Scientist: The target is Elongin-B: MDVFLMIRRHKTTIFTDAKESTTVYELKRIVEGILKRPPEDQRLYKDDQLLDDGKTLGDSGFTNQTARPQAPATVGLAFRISDDAFEQLQVDPFSNPPELPDVMKPQDSGSTANEQSVQ
The binder is an 80-residue minibinder, starting from this sequence: GYRIVMRIVRNDDDDDDDDDDDDDDDNLILRILIYDDDNEEDEYELFFPSKKTAKRYLKALEEEDPDNILVKLLKAILSQ

Backbone model:
Amino acid sequence: MDVFLMIRRHKTTIFTDAKESTTVYELKRIVEGILKRPPEDQRLYKDDQLLDDGKTLGDSGFTNQTARPQAPATVGLAFRISDDAFEQLQVDPFSNPPELPDVMKPQDSGSTANEQSVQ
Amino acid sequence: GYRIVMRIVRNDDDDDDDDDDDDDDDNLILRILIYDDDNEEDEYELFFPSKKTAKRYLKALEEEDPDNILVKLLKAILSQ
């Protein structure tokens, strides 16, 4: 069964799908590919509850019925800051949901820093 | 208000052995930046791990909520 998730830390959100049989550790690997922090430097949370690497998302309380594409379940993310400590879990909500234009334009205003072209 | 700037980011940390440039598109991380007009330091980042993930997400989301704003966003990004 598919589950749809937002993995959130501070002002960062990762949207992904997974299976109820996906493990928490596998989710940490997805985070590693994007944010470049290894799983041992990550803590994942459902609400306030720290998730166990070896458990599945289903065993951790994520279900197809509650983690829908239009209302994905939130997974909190905190990073290690030292050998002994992790940062506090903090997710900064959007101050206002984005209102997208009907068409996403490559942005022509002087704020266009297209990573494809700048690299 | 706020302003949205879309960027597509290749995973270039390992990009130097990308000799074939036909990267499968599955390695492209979609990075979407949302700026608050009142505070340009308030930058929100949205990621999809790959184009393949974004396509799966779009298909599922469109089936349930075709008028969702993320449907429009994903279609624009993926139709490039």
């Amino acid at each position: 069964m598919d589950v749809f998730l937002m993995i959130r830390r501070h002002k960062t959100t990762i949207f992904t799908d997974a299976k109820e049989s996906t493990t928490v550790y596998e989710l940490k690997r997805i985070v590693e590919g994007i944010l470049k922090r290894p799983p041992e430097d990550q803590r994942l949370y459902k609400d306030d509850q720290l998730l166990d690497d070896g458990k599945t998302l289903g065993d951790s309380g994520f279900t197809n019925q509650t983690a829908r594409p239009q209302a994905p379940a939130t997974v909190g993310l905190a990073f290690r800051i030292s050998d002994d400590a992790f940062e506090q879990l903090q997710v900064d909500p959007f101050s206002n949901p984005p209102e997208l234009p009907d068409v996403m334009k490559p942005q022509d205003s002087g704020s266009t820093a297209n990573e494809q072209s700048v690299q | 208000g706020y302003r949205i700037v879309m960027r597509i980011v290749r995973n270039d940390d390992d990009d130097d052995d990308d000799d074939d440039d036909d990267d499968d598109d599955d390695n492209l991380i979609l990075r979407i930046l949302i700026y608050d007009d009142d505070n340009e330091e308030d930058e929100y980042e949205l990621f999809f791990p790959s184009k393949k993930t974004a396509k799966r997400y779009l298909k599922a989301l469109e089936e349930e909520d075709p008028d969702n704003i993320l449907v429009k966003l994903l279609k624009a990004i993926l139709s490039q």
All structures here are computed models, and each mutation's effect is inferred from how well a structure predictor rates the interface, not measured at the bench. The first mutant carries K72Y and A76R, both on the binder's helix 2. What do the old residues do?

Colleague: K72 has no steady contact with the target, and A76 only brushes the target's M104. The double mutant is predicted to bind better than the start, so it becomes the current lead. Y72 now rests against the target's P106, while R76 finds no lasting partner. The pose also shifts. A likely reason is that an aromatic ring suits this greasy end of the target better than a lysine does, but the pair is not separated, so A76R may contribute.

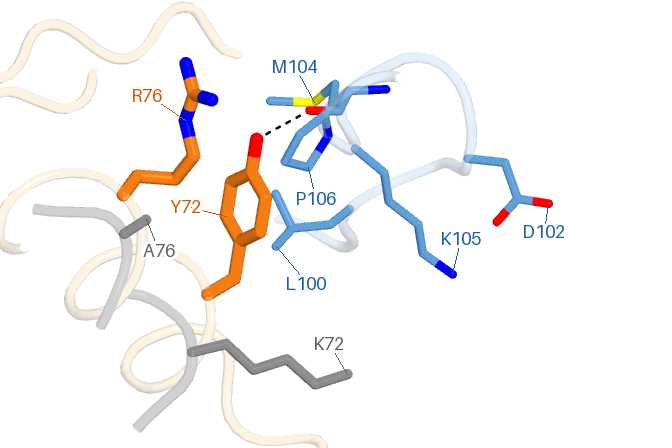
K72Y and A76R in close-up, with the old side chains gray, the new ones orange and the target's residues, among them L100, M104 and P106, blue. Each close-up shows one of several predicted models, with close polar atoms joined by dashes; a bond that most other predictions lack is treated as absent in the text.

Scientist: Next, Y44R on strand 3 together with Y72F. In the current lead, Y44 lies against the target's K11 and F94, and its side chain hydrogen-bonds to the backbone of the target's P93. Y72 is the residue just gained, against P106.

Colleague: This mutant is predicted to be harmless, neither better nor worse, so the current lead stays. R44 still covers K11 and F94 but gives up the hydrogen bond. F72 leaves P106 and just grazes L100. Arginine's long side chain can probably stand in for the tyrosine ring over F94, and position 72 keeps an aromatic ring.

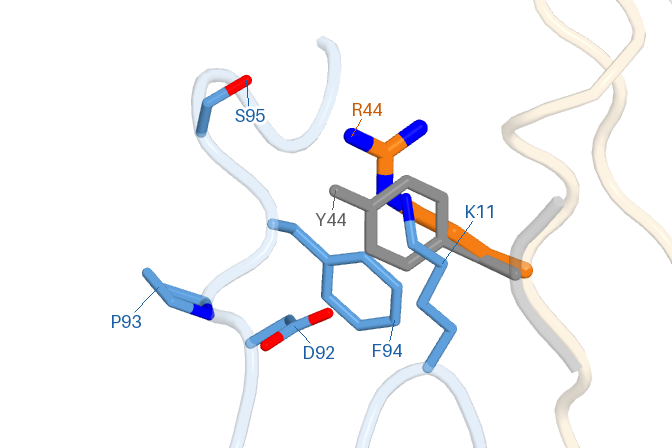
Y44R in close-up, with the target's K11, D92, P93, F94 and S95.

Scientist: What about Y2T on strand 1 with F48Y on strand 3? Y2 sits against the target's P98, and F48 against the target's F15.

Colleague: The complex is predicted to be about as stable as before, and the current lead is unchanged. T2 loses P98 and merely skims P101 and M104, while Y48 holds on to F15. Tyrosine keeps the ring that phenylalanine offers, which probably explains why F15 stays covered. Whether the loss at position 2 is offset elsewhere can't be told from this pair.

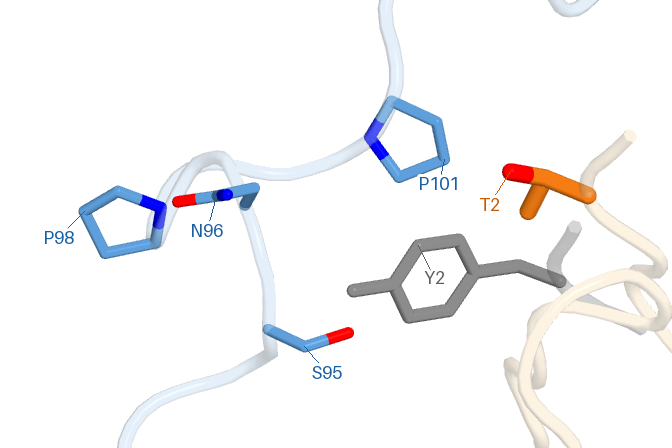
Y2T in close-up, with the target's S95, N96, P98 and P101.

Scientist: Position 2 again, now Y2W, and Y44R returns with it. The old contacts are the same: Y2 on P98, and Y44 on K11 and F94 with its bond to the backbone of P93.

Colleague: The mutant outperforms the current lead in silico and replaces it, so W2 and R44 are carried forward. The contacts explain this only in part. W2 has no steady contact at all, and D42 of the binder loses its salt bridge with K11. R44, however, now lies against F94 and L100 instead of K11, which may ease the repulsion between two positive charges. Neither mutation can be given the credit alone.

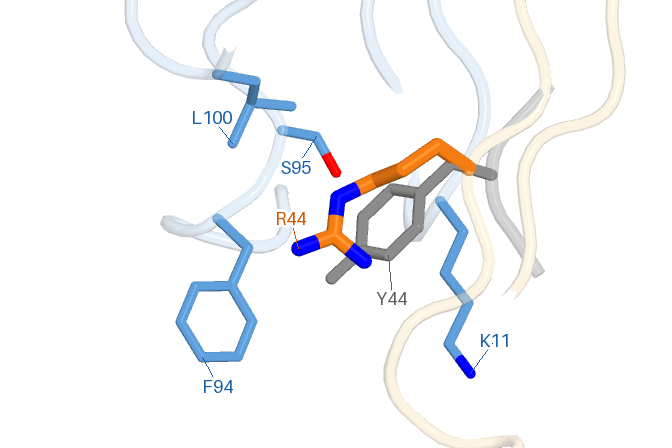
Y44R in close-up, the old binder laid onto the new pose, with the target's K11, F94, S95 and L100.

Scientist: Now F47Y on strand 3 and Y57W on helix 1. F47 is buried against the target's T12, I14, I34 and L35, and its backbone pairs with T13 and F15. What does Y57 do?

Colleague: Y57 lies against the target's F4, F15, T16 and P69, and its side chain hydrogen-bonds to the backbone of L5 and T16. The double mutation is predicted to weaken binding, so the current lead holds. Y47 keeps every contact F47 had. W57 touches even more of the target, adding L5 and P72, but its hydrogen bonds are gone, and that loss may be what costs it.

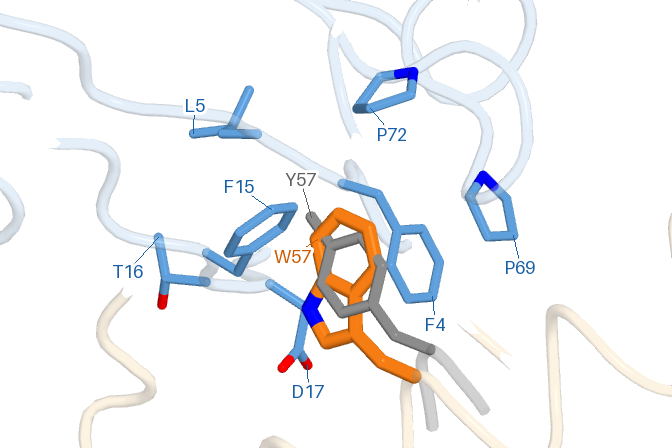
Y57W in close-up, with the target's F4, L5, F15, T16, D17, P69 and P72.

Scientist: Then I69M and Y72N, both on helix 2. I69 nestles against the target's L100, P101 and M104, and Y72 against P106.

Colleague: That pair is predicted to be harmful, and the current lead stays. M69 keeps L100 and picks up E99, but loses P101 and M104. N72 has no steady contact. Asparagine is small and polar, so it probably offers little to the greasy surface that the aromatic ring covers. How much of the harm belongs to I69M is unclear.

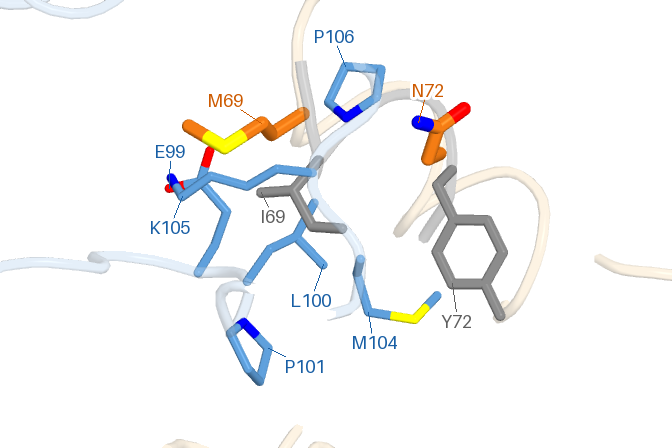
I69M and Y72N in close-up, with the target's E99, L100, P101, M104, K105 and P106.

Scientist: F47Y comes back, this time with I69F. The old residues are F47 in its greasy pocket and I69 on L100, P101 and M104.

Colleague: The complex is predicted to be destabilized, so nothing is carried forward. Y47 again matches F47 contact for contact. F69 is left touching only the target's E99. A greasy ring beside a charged side chain is probably a poor trade for isoleucine among greasy neighbors. F47Y has now been in two weaker mutants, but never alone.

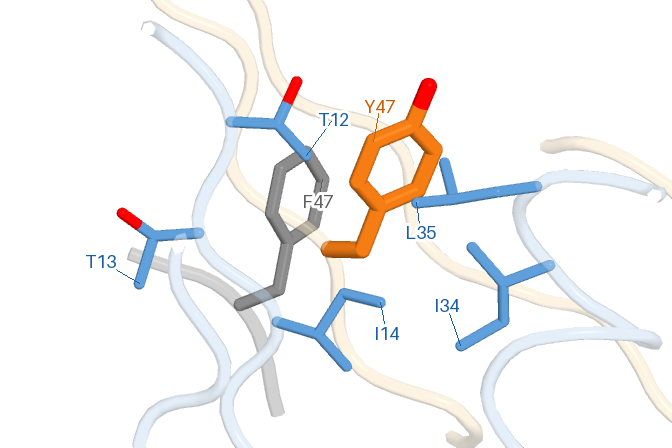
F47Y in close-up, with the target's T12, T13, I14, I34 and L35.

Scientist: Position 47 once more, as F47L, alongside L70K on helix 2. L70 sits against the target's F15.

Colleague: Here the predicted loss of binding is large, and the current lead is kept. L47 keeps its backbone pairing with T13 and F15, and still meets I14 and I34, but no longer reaches T12 or L35. K70 drops F15 altogether. Both mutations remove greasy contact, which is the likely reason, though their shares can't be split.

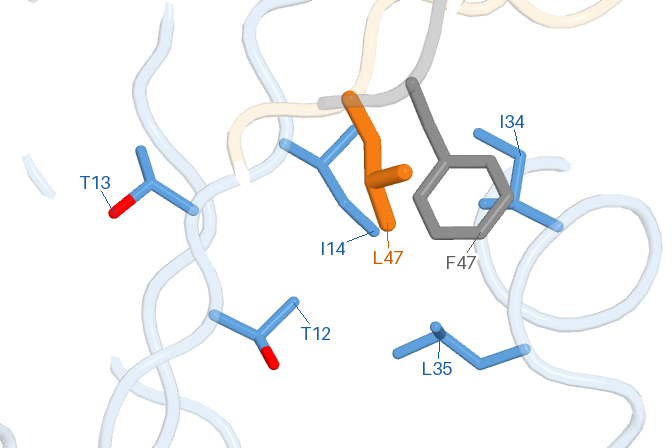
F47L in close-up, with the target's T12, T13, I14, I34 and L35.

Scientist: Next, two charge reversals: E40R in a loop and E64R on helix 1. E40 skims the target's K11, and E64 rests on the target's Q70.

Colleague: Predicted binding is essentially unchanged, so the current lead stays. R40 still skims K11. R64 keeps Q70 but sits close to the target's R68, a like charge that would normally be expected to cost something. The contacts don't show what makes up for it.

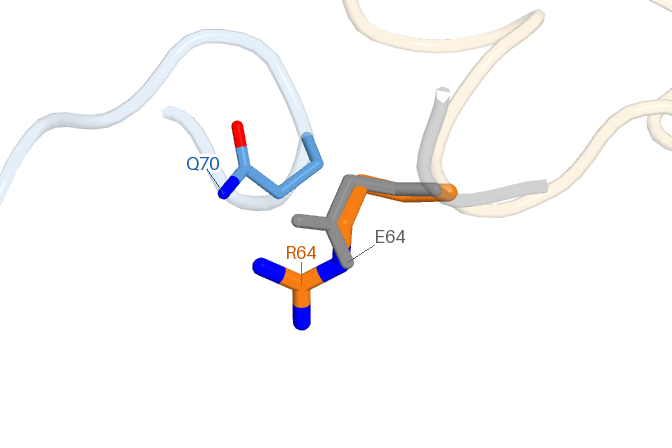
E64R in close-up, with the target's Q70.

Scientist: W2Y and Y57M, then. W2 has no steady contact in the current lead, while Y57 has its ring contacts and its two hydrogen bonds to the target's backbone.

Colleague: This mutant is predicted to bind far worse, and the current lead remains. Y2 regains P98, yet that doesn't rescue it. M57 keeps only F4 and F15, losing T16, P69 and both hydrogen bonds. Methionine has neither the ring nor the hydroxyl of tyrosine, which probably accounts for much of the drop.

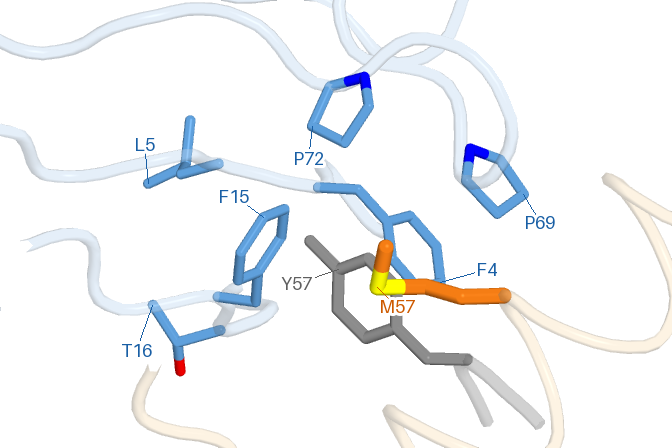
Y57M in close-up, with the target's F4, L5, F15, T16, P69 and P72.

Scientist: Now R7E on strand 1 and T53V on helix 1. R7 touches nothing steadily. T53 sits against the target's T16 and hydrogen-bonds to the target's D17.

Colleague: The pair is predicted to strengthen binding and becomes the current lead, with E7 and V53 carried forward. E7 still has no steady contact, and V53 stays on T16 without the hydrogen bond. As the pose shifts, N11 of the binder gains a hydrogen bond to the target's K36, but R56 loses its contacts with D2, F4 and D17. Valine may simply suit the packing against T16, but the contacts alone don't settle why the mutant improves.

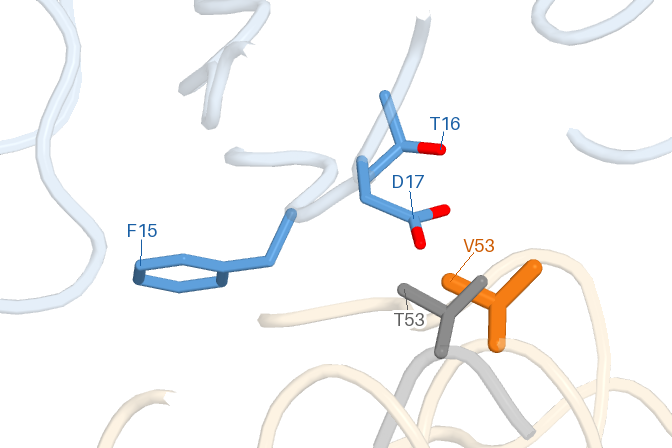
T53V in close-up, with the target's F15, T16 and D17.

Scientist: D17Y and L46F follow. That is the binder's own D17, in a loop, not the target's. What are the old contacts?

Colleague: The binder's D17 has none that last, and L46, on strand 3, lies against the target's F15. The mutant underperforms the current lead in silico, so it is dropped. Y17 touches nothing either. F46 gains T13 and F94 while keeping F15, but elsewhere Y57 loses its hydrogen bond to the backbone of P69, and I69 loses M104. The bulkier ring may disturb its surroundings more than its extra contacts repay.

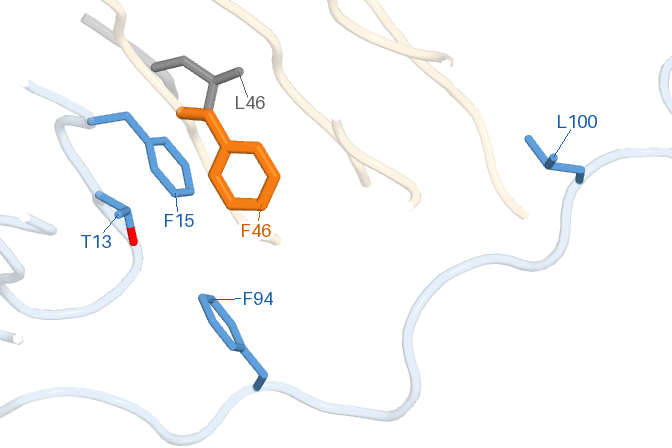
L46F in close-up, with the target's T13, F15, F94 and L100.

Scientist: Next, Y57F with I69Q. In the current lead, Y57 touches F4, F15, T16 and P69, with its side chain hydrogen-bonded to the backbone of P69. I69 sits against L100 and M104.

Colleague: Together they are predicted to be strongly harmful, and the current lead stands. F57 keeps F4, F15 and T16 and adds P72, but loses P69 and the hydrogen bond. Q69 has no steady contact. A polar side chain is probably a poor fit where isoleucine met greasy neighbors, and the missing hydroxyl at 57 may add to the damage.

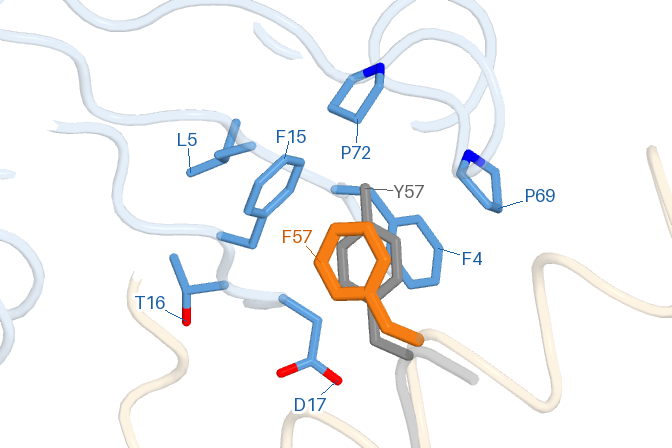
Y57F in close-up, with the target's F4, L5, F15, T16, D17, P69 and P72.

Scientist: D17Y returns in the binder's loop, now with V9E on strand 1. Neither old residue has a steady contact with the target.

Colleague: The mutant is predicted to bind about as well as the current lead, which is kept. E9 and Y17 touch nothing steadily either, so it makes sense that little changes. It also hints that L46F, rather than D17Y, is the costly half of the earlier pair.

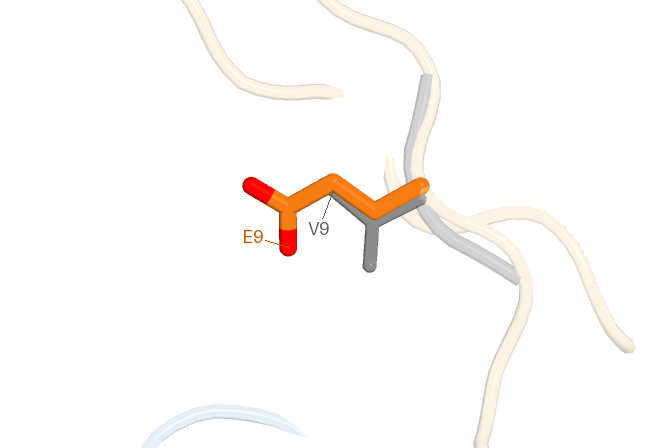
V9E in close-up, the old binder laid onto the new pose, with no target residue near enough to be drawn.

Scientist: What of N11E and R44L? N11 hydrogen-bonds to the target's K36, and R44 lies along F94 and L100.

Colleague: No real change is predicted, and the current lead stays. E11 only grazes G33 and K36. L44 keeps F94 but loses L100, while D42 moves onto F94 and hydrogen-bonds to the backbone of the target's S95. Leucine is greasy enough to cover F94, which probably makes it a fair substitute for arginine.

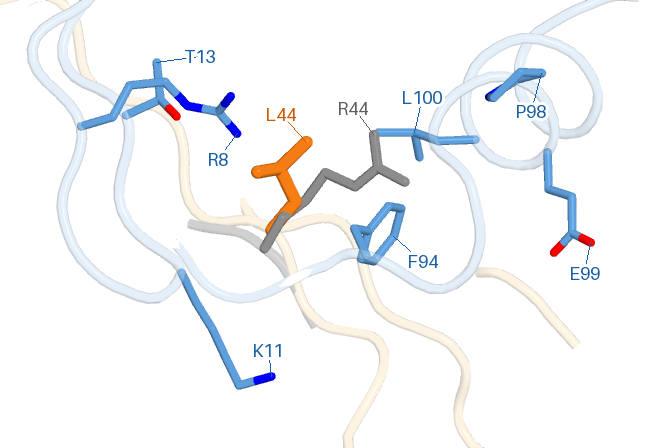
R44L in close-up, with target residues including K11, F94, E99 and L100.

Scientist: Position 11 again, as N11H, with E64N. In this lead, E64 forms a salt bridge with the target's R68 and also touches P69 and Q70.

Colleague: The pair is predicted to weaken binding, so the current lead holds. H11 loses the bond to K36 and just grazes G33. N64 keeps Q70 but not R68 or P69. Asparagine carries no charge to pair with R68, a plausible cost. E64R was tolerated earlier, but in a lead where E64 had no such salt bridge to lose.

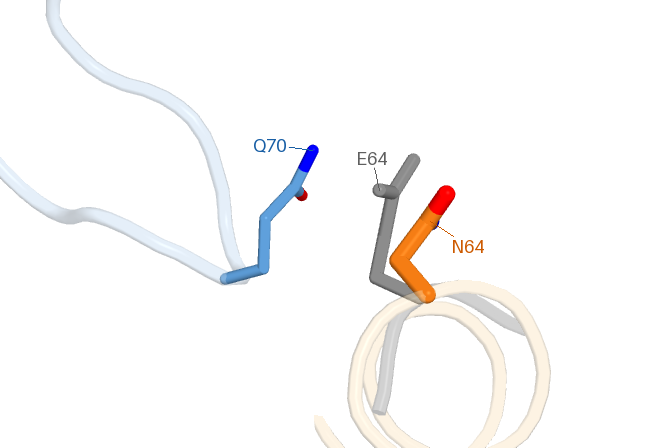
E64N in close-up, the old binder laid onto the new pose, with the target's Q70.

Scientist: And D36L on strand 2 with E41K in a loop? D36 has no steady contact, and the backbone of E41 hydrogen-bonds to the target's K11.

Colleague: This mutant is predicted to bind far worse, leaving the current lead in place. L36 still touches nothing, and K41 loses the backbone bond and merely skims K11. Elsewhere, E43 lets go of K11 and E64 loses its salt bridge with R68. A positive lysine next to the target's positive K11 is likely to be repelled, though D36L can't be ruled out as a contributor.

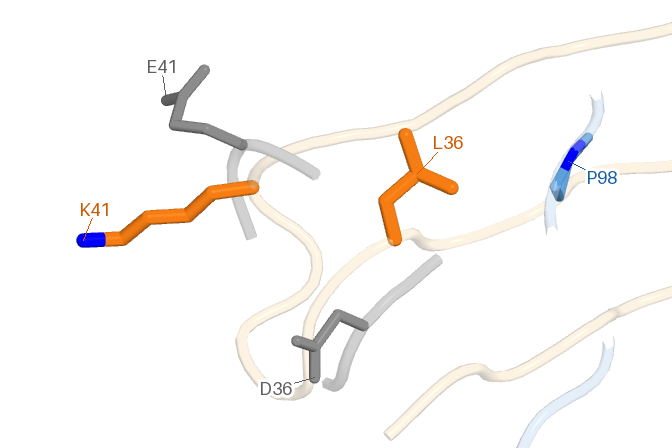
E41K and D36L in close-up, the old binder laid onto the new pose, with the target's P98.

Scientist: Which design ends up on top?

Colleague: The mutant with R7E and T53V, which also carries K72Y, A76R, Y2W and Y44R. It is predicted to bind far better than the start, and its modelled interface is confident, though whether it really binds is unknown. The final sequence: GWRIVMEIVRNDDDDDDDDDDDDDDDNLILRILIYDDDNEEDERELFFPSKKVAKRYLKALEEEDPDNILVYLLKRILSQ

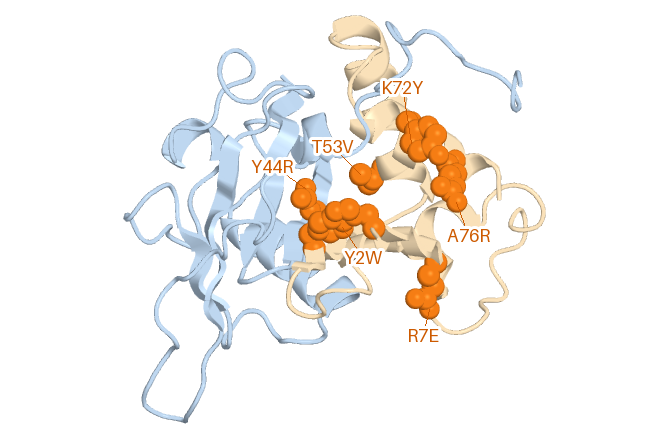
The whole final complex, with the target pale blue, the binder pale orange and the side chains that differ from the start shown as orange spheres.

Scientist: So what does Elongin-B want from a binder?

Colleague: The predictions favor a greasy core with a polar rim. At 47, phenylalanine fills the space by T12, I14, I34 and L35. Leucine and tyrosine both appear only in weaker mutants, always with a partner mutation. At 57, tyrosine looks best, since it pairs a ring with a hydroxyl. Tryptophan, methionine and phenylalanine all come with losses, again never alone.

On helix 2, position 69 favors isoleucine against L100 and M104; methionine, phenylalanine and glutamine all sit in weaker mutants. Position 70 probably wants to stay greasy against F15, and 72 favors an aromatic ring over asparagine. At 46, leucine seems safer than phenylalanine.

Around the rim, 44 is forgiving: arginine and leucine both cover F94. Valine at 53 does well against T16. Near K11, the predictions favor keeping E41 and avoiding lysine there. Glutamate at 64 can pair with R68, while asparagine can't; arginine's one neutral result leaves that position less certain. At 11, the bond to K36 looks useful but not essential, as glutamate is tolerated.

Above all, the predictions advise against putting polar or charged side chains into the greasy core, and against judging a mutation by its number of contacts: W57 and F46 both touch more of the target, in mutants predicted to bind worse.